# Reading mutations in a minibinder against DNA polymerase I

The target is DNA polymerase I from Gammaproteobacteria.

Target sequence: MTNTILGPEEVVNKYGVPPELIIDFLALMGDSSDYIPGVPGVGEKTAQALLQGLGGLDTLYAEPEKIAGLSFRGAKTMAAKLEQNKEVAYLSYQLATIKTDVELELTCEQLEVQQPAAEELLGAVQKV

Starting binder: QSLRRMIARLEELLIDLLRRMGVQDPEEKLKIVKSIALNAKSAEEAFDEIIKRFPPKSEPARRIMRALIMRYWRALQQQ

Structure prediction before any mutation:
Amino acid sequence: MTNTILGPEEVVNKYGVPPELIIDFLALMGDSSDYIPGVPGVGEKTAQALLQGLGGLDTLYAEPEKIAGLSFRGAKTMAAKLEQNKEVAYLSYQLATIKTDVELELTCEQLEVQQPAAEELLGAVQKV
Amino acid sequence: QSLRRMIARLEELLIDLLRRMGVQDPEEKLKIVKSIALNAKSAEEAFDEIIKRFPPKSEPARRIMRALIMRYWRALQQQ
């Protein structure tokens, strides 16, 4: 709902996943506001259950036999759904990575505009 | 600057998609995709016009193409 930048604790509170898994989370659930398709039929709660259960997109594809034991509706057929949608899941991961990189870069630009002296310091430290 | 980087990355993904679809000279054909997107009045119109020129051969390819074109159109409008 909001477009505010969230700190790590706010991400965990809002999405139920650690910050290092937010890209995996968006890759599964999608994000219609940024045209990230996600896996069809995987919403917020299913994505949370998958990641809380197995810990990442790569693990979901490496250990699909463990998915059927998770506690959500559709768990028994989810491995097949993930396999059928593997290409769109990893495309969604790439799109979510682009979104996150853009959001980080815009934050740095906002600091530079507001504090020109800090711009020189940030440029020297943040050579990326 | 961040917008330029996002557009460049989306263009790389579009070129790769065109290449995997068997489109000849996909970097050159991206110019057609960009022209259609710049002239379209909505993301849906951009997608509809682009698939007339570069029809996807499967539903997964169509879904991927739609996602890339919709995001690309929005990036081009921003800005």

All structures and binding outcomes here are computed, not measured.

## Round 1: Q1→H

What is the expected outcome of Q1→H? Probably unchanged binding. At the binder's tip, glutamine only grazes target E109, and histidine only grazes target E105. Neither seems to contribute much, and the starting binder remains the working design.

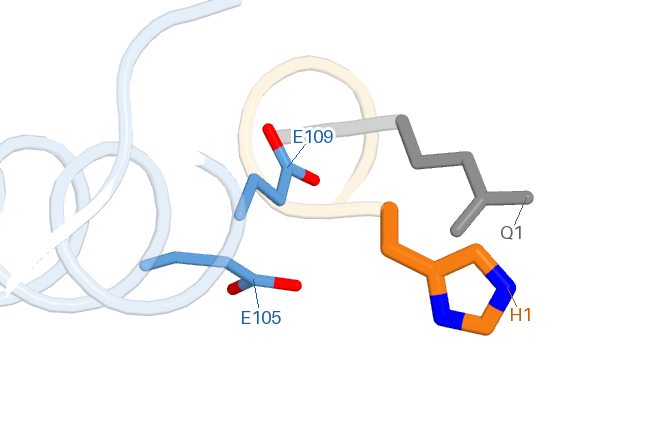
Q1→H near target E105 and E109, with the old side chain gray, the new one orange and target residues blue. Only one of the repeated predictions is pictured each time, with dashes for its possible hydrogen bonds; the text follows the consensus of the predictions, so the two can differ.

## Round 2: A43→F

How does A43→F affect the favourability of binding? It is predicted to go down. Alanine, on binder helix 3, brushes target Y35, whereas with phenylalanine the binder cannot be placed reliably. The ring may need more room than this spot offers, and alanine stays.

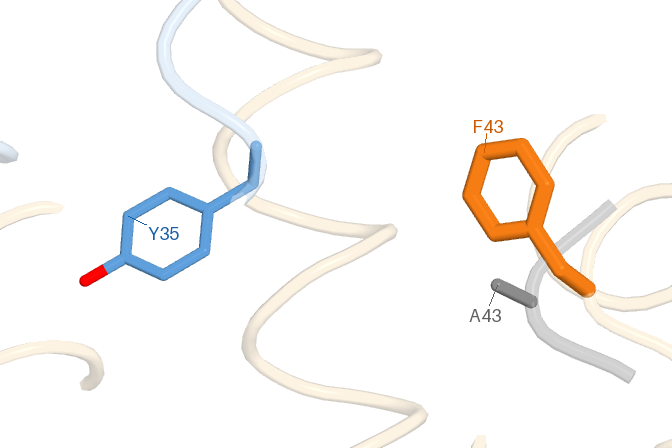
A43→F beside target Y35.

## Round 3: S2→L

Should you worry that S2→L might wreck binding? No, it is predicted to leave binding alone. At the start of binder helix 1, serine and leucine both rest against target E105. Extra hydrocarbon probably gains little beside a charged glutamate, and serine stays.

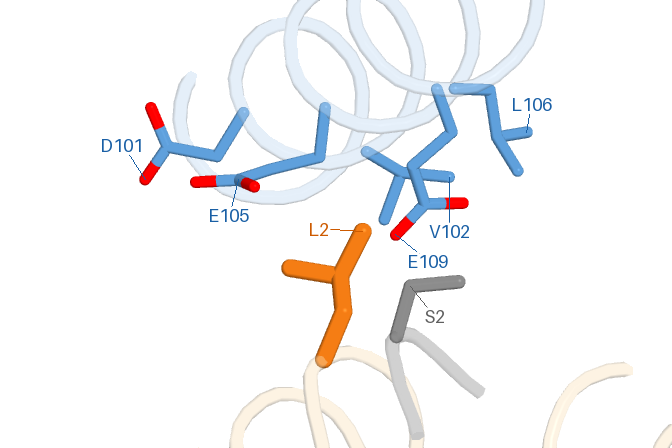
S2→L with target V102, E105 and L106.

## Round 4: L17→F

Should you prioritize L17→F when choosing binders to make? Yes, predicted binding rises. Neither side chain keeps a steady contact with the target from this helix 1 position, so contacts do not explain the gain. The larger ring might improve the binder's own packing. F17 joins the working design.

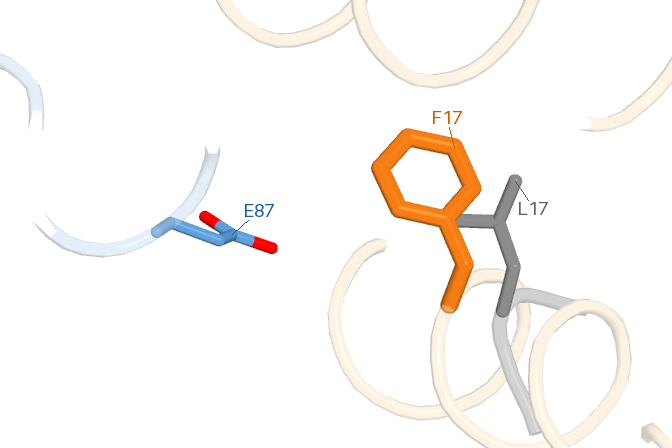
L17→F with target E87.

## Round 5: R20→K

Does R20→K weaken or strengthen the association? It is predicted to do neither. Arginine, on helix 1, forms a salt bridge with target E87. Lysine hardly reaches that glutamate, while binder R74 gains packing against target D34. Keeping a positive charge nearby may be enough, even without a close ion pair. The working design retains arginine.

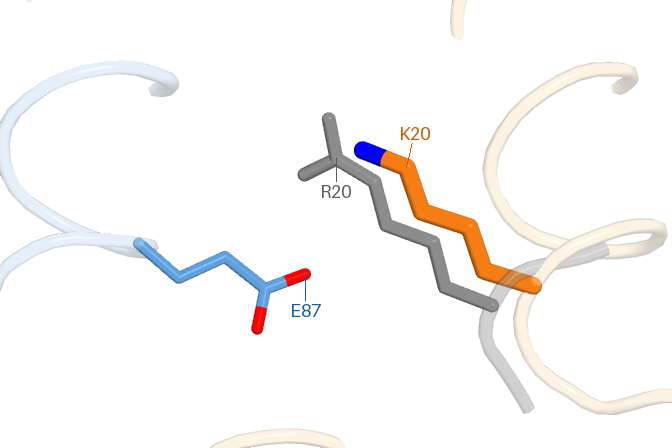
R20→K beside target E87.

## Round 6: R20→M

What should you expect from R20→M? Probably greatly diminished binding. Methionine is long but neutral, so it cannot replace the salt bridge to target E87, and no dependable bound arrangement emerges. Since lysine is tolerated, charge appears to matter more than length here. Arginine stays.

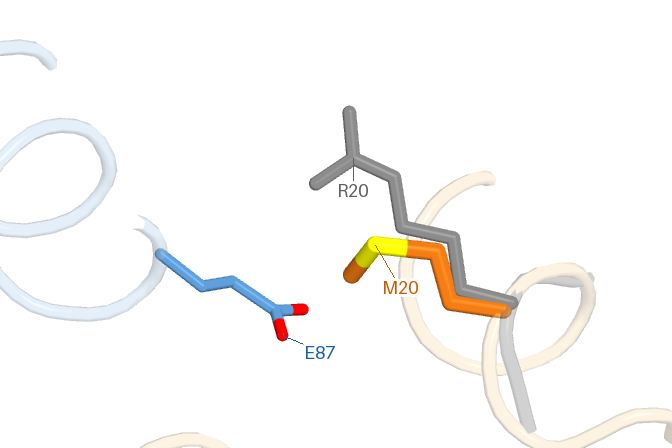
R20→M, laid onto the earlier design's pose, beside target E87.

## Round 7: R74→N

How does the favourability of binding respond to R74→N? It goes down in the prediction. From binder helix 4, arginine engages a target loop, hydrogen bonding to the S33 backbone, forming a salt bridge with D34 and leaning on Y35. The shorter asparagine merely skims Y35. It probably gives up that hold without supplying another, so it is not kept.

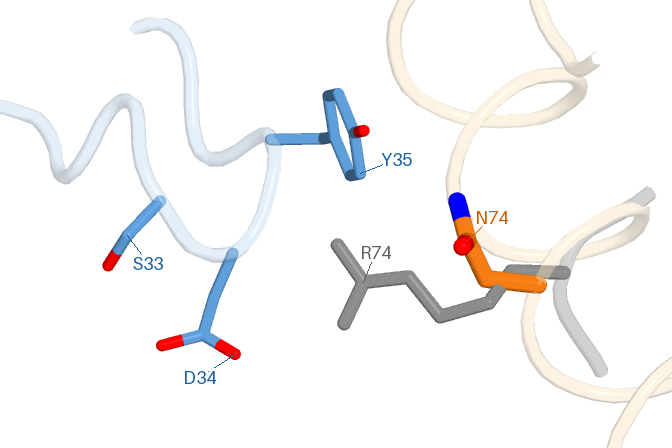
R74→N with target S33, D34 and Y35.

## Round 8: L68→I

Is L68→I cause for concern? Yes, binding is predicted to worsen. Leucine, on helix 4, nestles against target L91, but the isoleucine variant has no trustworthy placement. The two side chains are equal in size, yet isoleucine branches closer to the backbone, which may spoil the fit or suit the helix less well. Leucine stays.

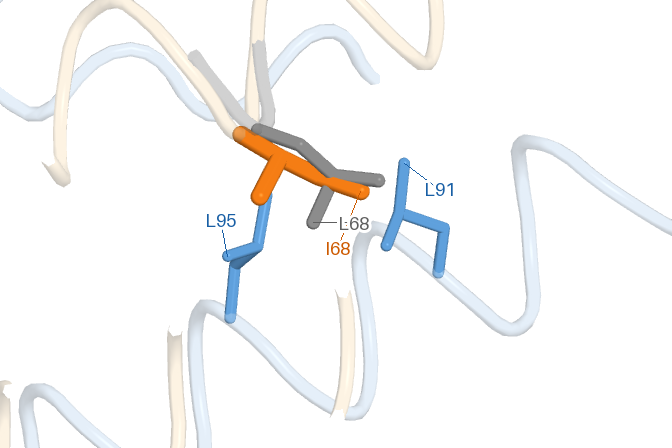
L68→I with target L91 and L95.

## Round 9: S2→A

Does S2→A deserve priority? Not particularly, as predicted binding is unchanged. Alanine lies against target E105 just as serine does, suggesting that the hydroxyl adds little. The mutation is not carried forward.

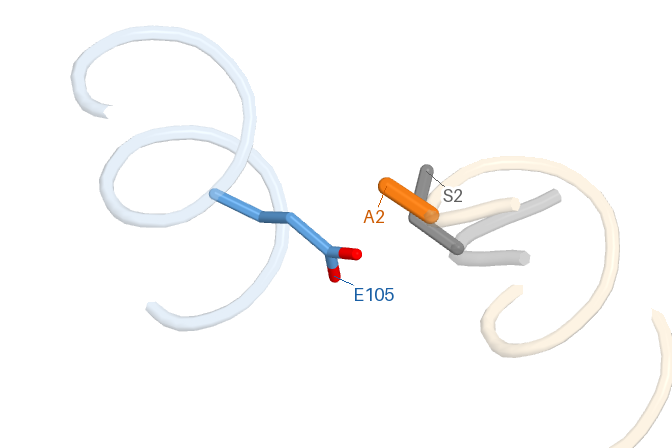
S2→A beside target E105.

## Round 10: R71→N

Does R71→N loosen or tighten the association? It is predicted to tighten it. In the working design, this helix 4 arginine only grazes target D34 and Y35. Asparagine hydrogen bonds to the backbone of target Y35 and packs against target L95, while binder S2 picks up target V102. A short amide seems better matched to the nearby backbone than a long, flexible arginine. N71 is adopted.

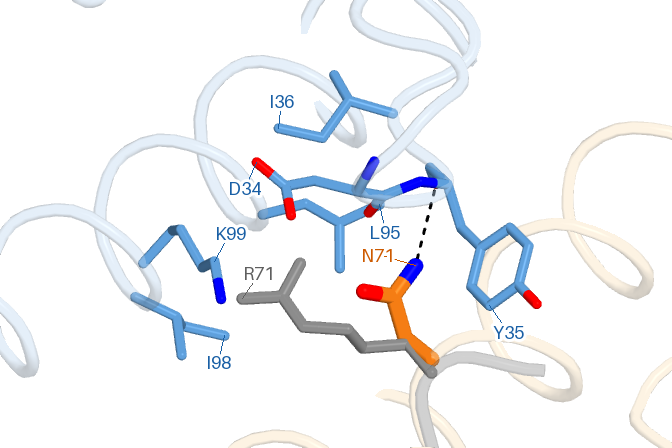
R71→N with target D34, Y35, L95 and K99.

## Round 11: R63→I

What is the expected outcome of R63→I? Probably improved binding. This helix 4 position trades a hydrogen bond to target N85 for packing against target P37 and V88. Both are nonpolar, so isoleucine plausibly covers them better than a charged side chain can. Binder N71 also shifts its packing from target L95 to Y35. I63 enters the working design.

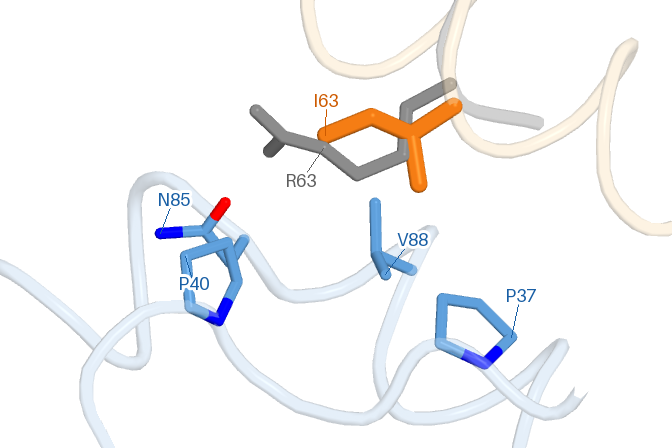
R63→I with target P37, P40, N85 and V88.

## Round 12: S2→Y

How does S2→Y affect the favourability of binding? It is predicted to be unaffected. Serine sits against target E105, whereas tyrosine lies on target V102 and L106. Reaching those hydrophobic residues brings no clear benefit, perhaps because the end of a helix is mobile. Serine remains.

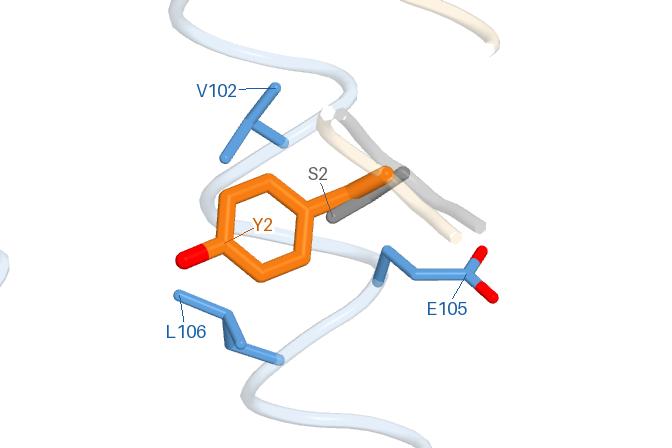
S2→Y with target V102, E105 and L106.

## Round 13: R9→Y

Should you fear for binding with R9→Y? No, the prediction stays about level. Tyrosine, on helix 1, preserves arginine's contact with target I98 and adds packing and a hydrogen bond to target Q94. Binder S2 gains hydrogen bonds to target E105, and binder A43 settles against target Y35.

However, binder R5 loses its salt bridge to target E105, and binder L13 and I63 lose their packing against target Q94 and V88, respectively. The gains and losses may cancel, and arginine stays.

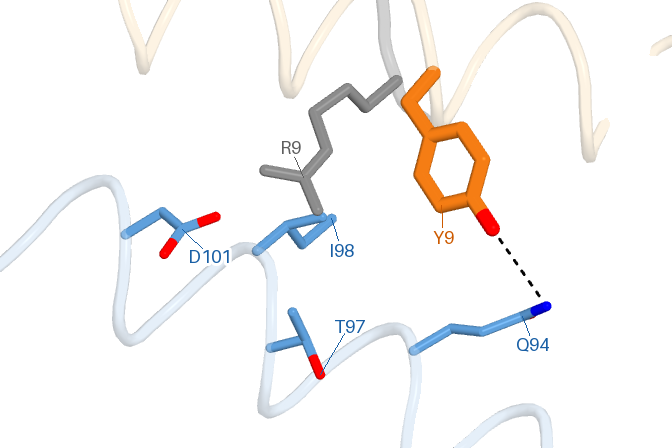
R9→Y with target Q94 and I98.

## Round 14: A67→L

Should A67→L be high on your list to make? No, predicted binding falls sharply. Alanine's methyl group, on helix 4, sits against target P37, and with leucine there is no convincing bound pose. The helix probably approaches too closely to admit a larger side chain, even a hydrophobic one. Alanine is retained.

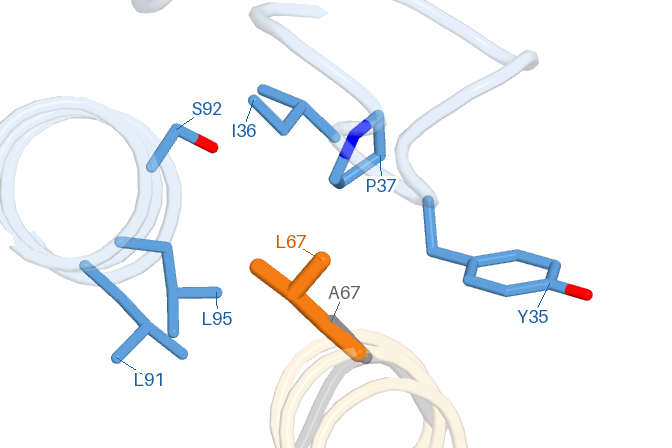
A67→L with target P37, L91 and L95.

## Round 15: R74→H

Does R74→H weaken or strengthen the association? It is predicted to strengthen it. Histidine gives up arginine's contacts with target S33 and D34, including the salt bridge, but keeps the packing against target Y35 and adds a hydrogen bond to it. Binder N71 stops packing against that tyrosine.

Asparagine at position 74 scarcely reaches the tyrosine and fares worse, so a firm hold on it seems more important than charge. Histidine offers both a flat ring and polar nitrogens for the job. H74 is carried forward.

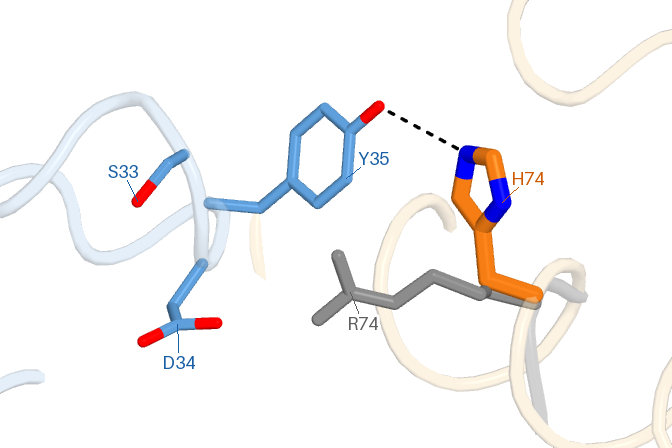
R74→H with target S33, D34 and Y35.

## Round 16: R9→S

What should you expect from R9→S? Probably unchanged binding. Serine still meets target I98, as arginine does. With tyrosine also tolerated, this position appears to need neither charge nor bulk. The working design keeps arginine.

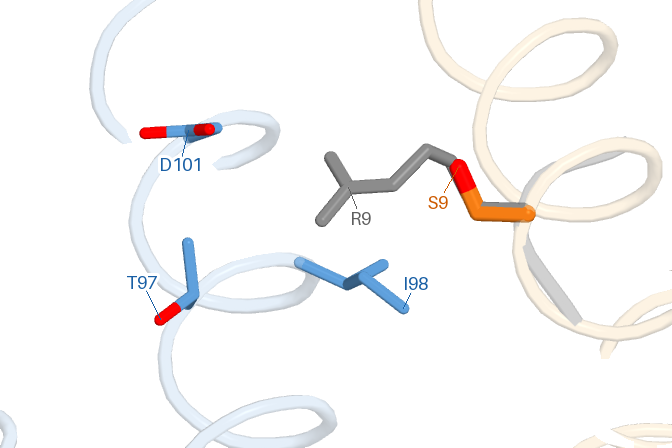
R9→S with target T97, I98 and D101.

## Round 17: L10→A

What does L10→A do to the favourability of binding? It is predicted to drop steeply. Leucine, on helix 1, only brushes target L95 and I98, and alanine brushes I98 alone. Binder N71 gains packing against target L95, while binder I63 loses target V88. These modest shifts hardly explain so large a fall. Leucine may brace the binder's helices from within, and it stays.

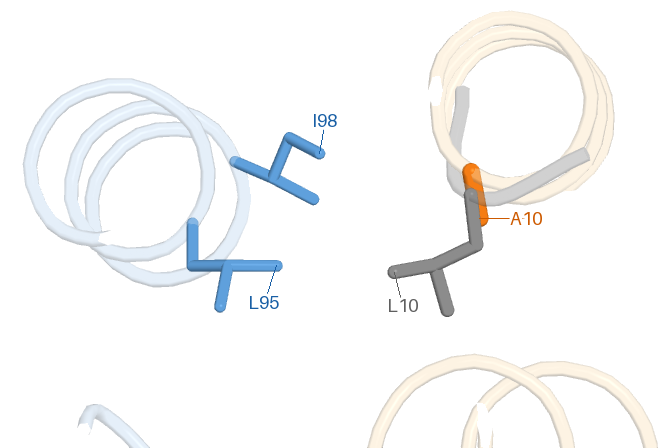
L10→A with target L95 and I98.

## Round 18: A67→K

Should you worry that A67→K might wreck binding? Yes, binding is predicted to worsen greatly. Alanine fits against target P37, but the lysine variant finds no reliable position on the target. Burying a charge could be costly, though neutral leucine's poor showing points to size as the shared problem. Alanine stays.

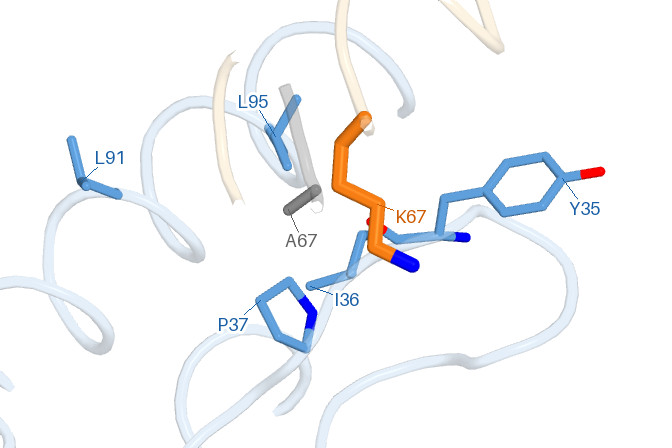
A67→K with target P37, L91 and L95.

## Round 19: M70→Y

Is there reason to prioritize M70→Y? Not especially, since predicted binding is about the same. From helix 4, methionine and tyrosine both lie against target Y35. An aromatic ring apparently covers it no better than a flexible, sulfur-containing chain, and methionine remains.

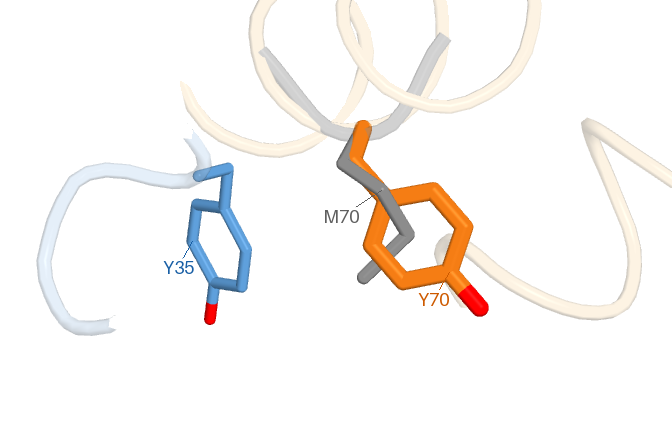
M70→Y beside target Y35.

## What this target wants from a binder

The best design carries L17→F + R63→I + R71→N + R74→H. Its predicted binding is far better than the starting binder's, and its interface is modelled with confidence.

Final binder: QSLRRMIARLEELLIDFLRRMGVQDPEEKLKIVKSIALNAKSAEEAFDEIIKRFPPKSEPARIIMRALIMNYWHALQQQ

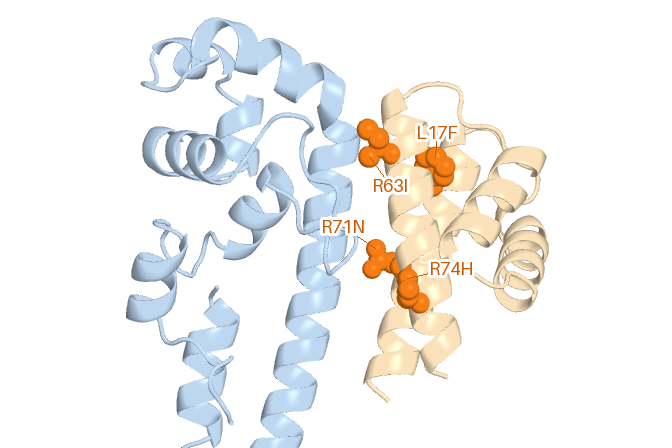
The final complex, with the target pale blue, the binder pale orange and the mutated side chains as orange spheres.

The predictions favour a closely fitted nonpolar face on binder helix 4, where I63, I64, A67 and L68 together cover target P37, V88 and L91. Further along, they favour compact polar side chains around target Y35. Binder N71 hydrogen bonds to its backbone and to target K99, while binder H74 both bonds to and packs against the tyrosine. Methionine or tyrosine at binder position 70 adds cover.

On helix 1, they favour a positive charge at position 20, facing target E87. Binder R5 pairs with target E105, binder M6 rests on target I98, K99 and V102, and binder L13 meets target Q94, although no round tests these three positions. Large hydrophobic residues, L10 and F17, are favoured in the binder despite little direct contact, while positions 1, 2 and 9 tolerate every substitution tried.

The predictions advise against bulk at binder positions 43 and 67, isoleucine at 68, a neutral replacement at 20, trimming L10 to alanine, and a side chain at 74 that loses its hold on target Y35.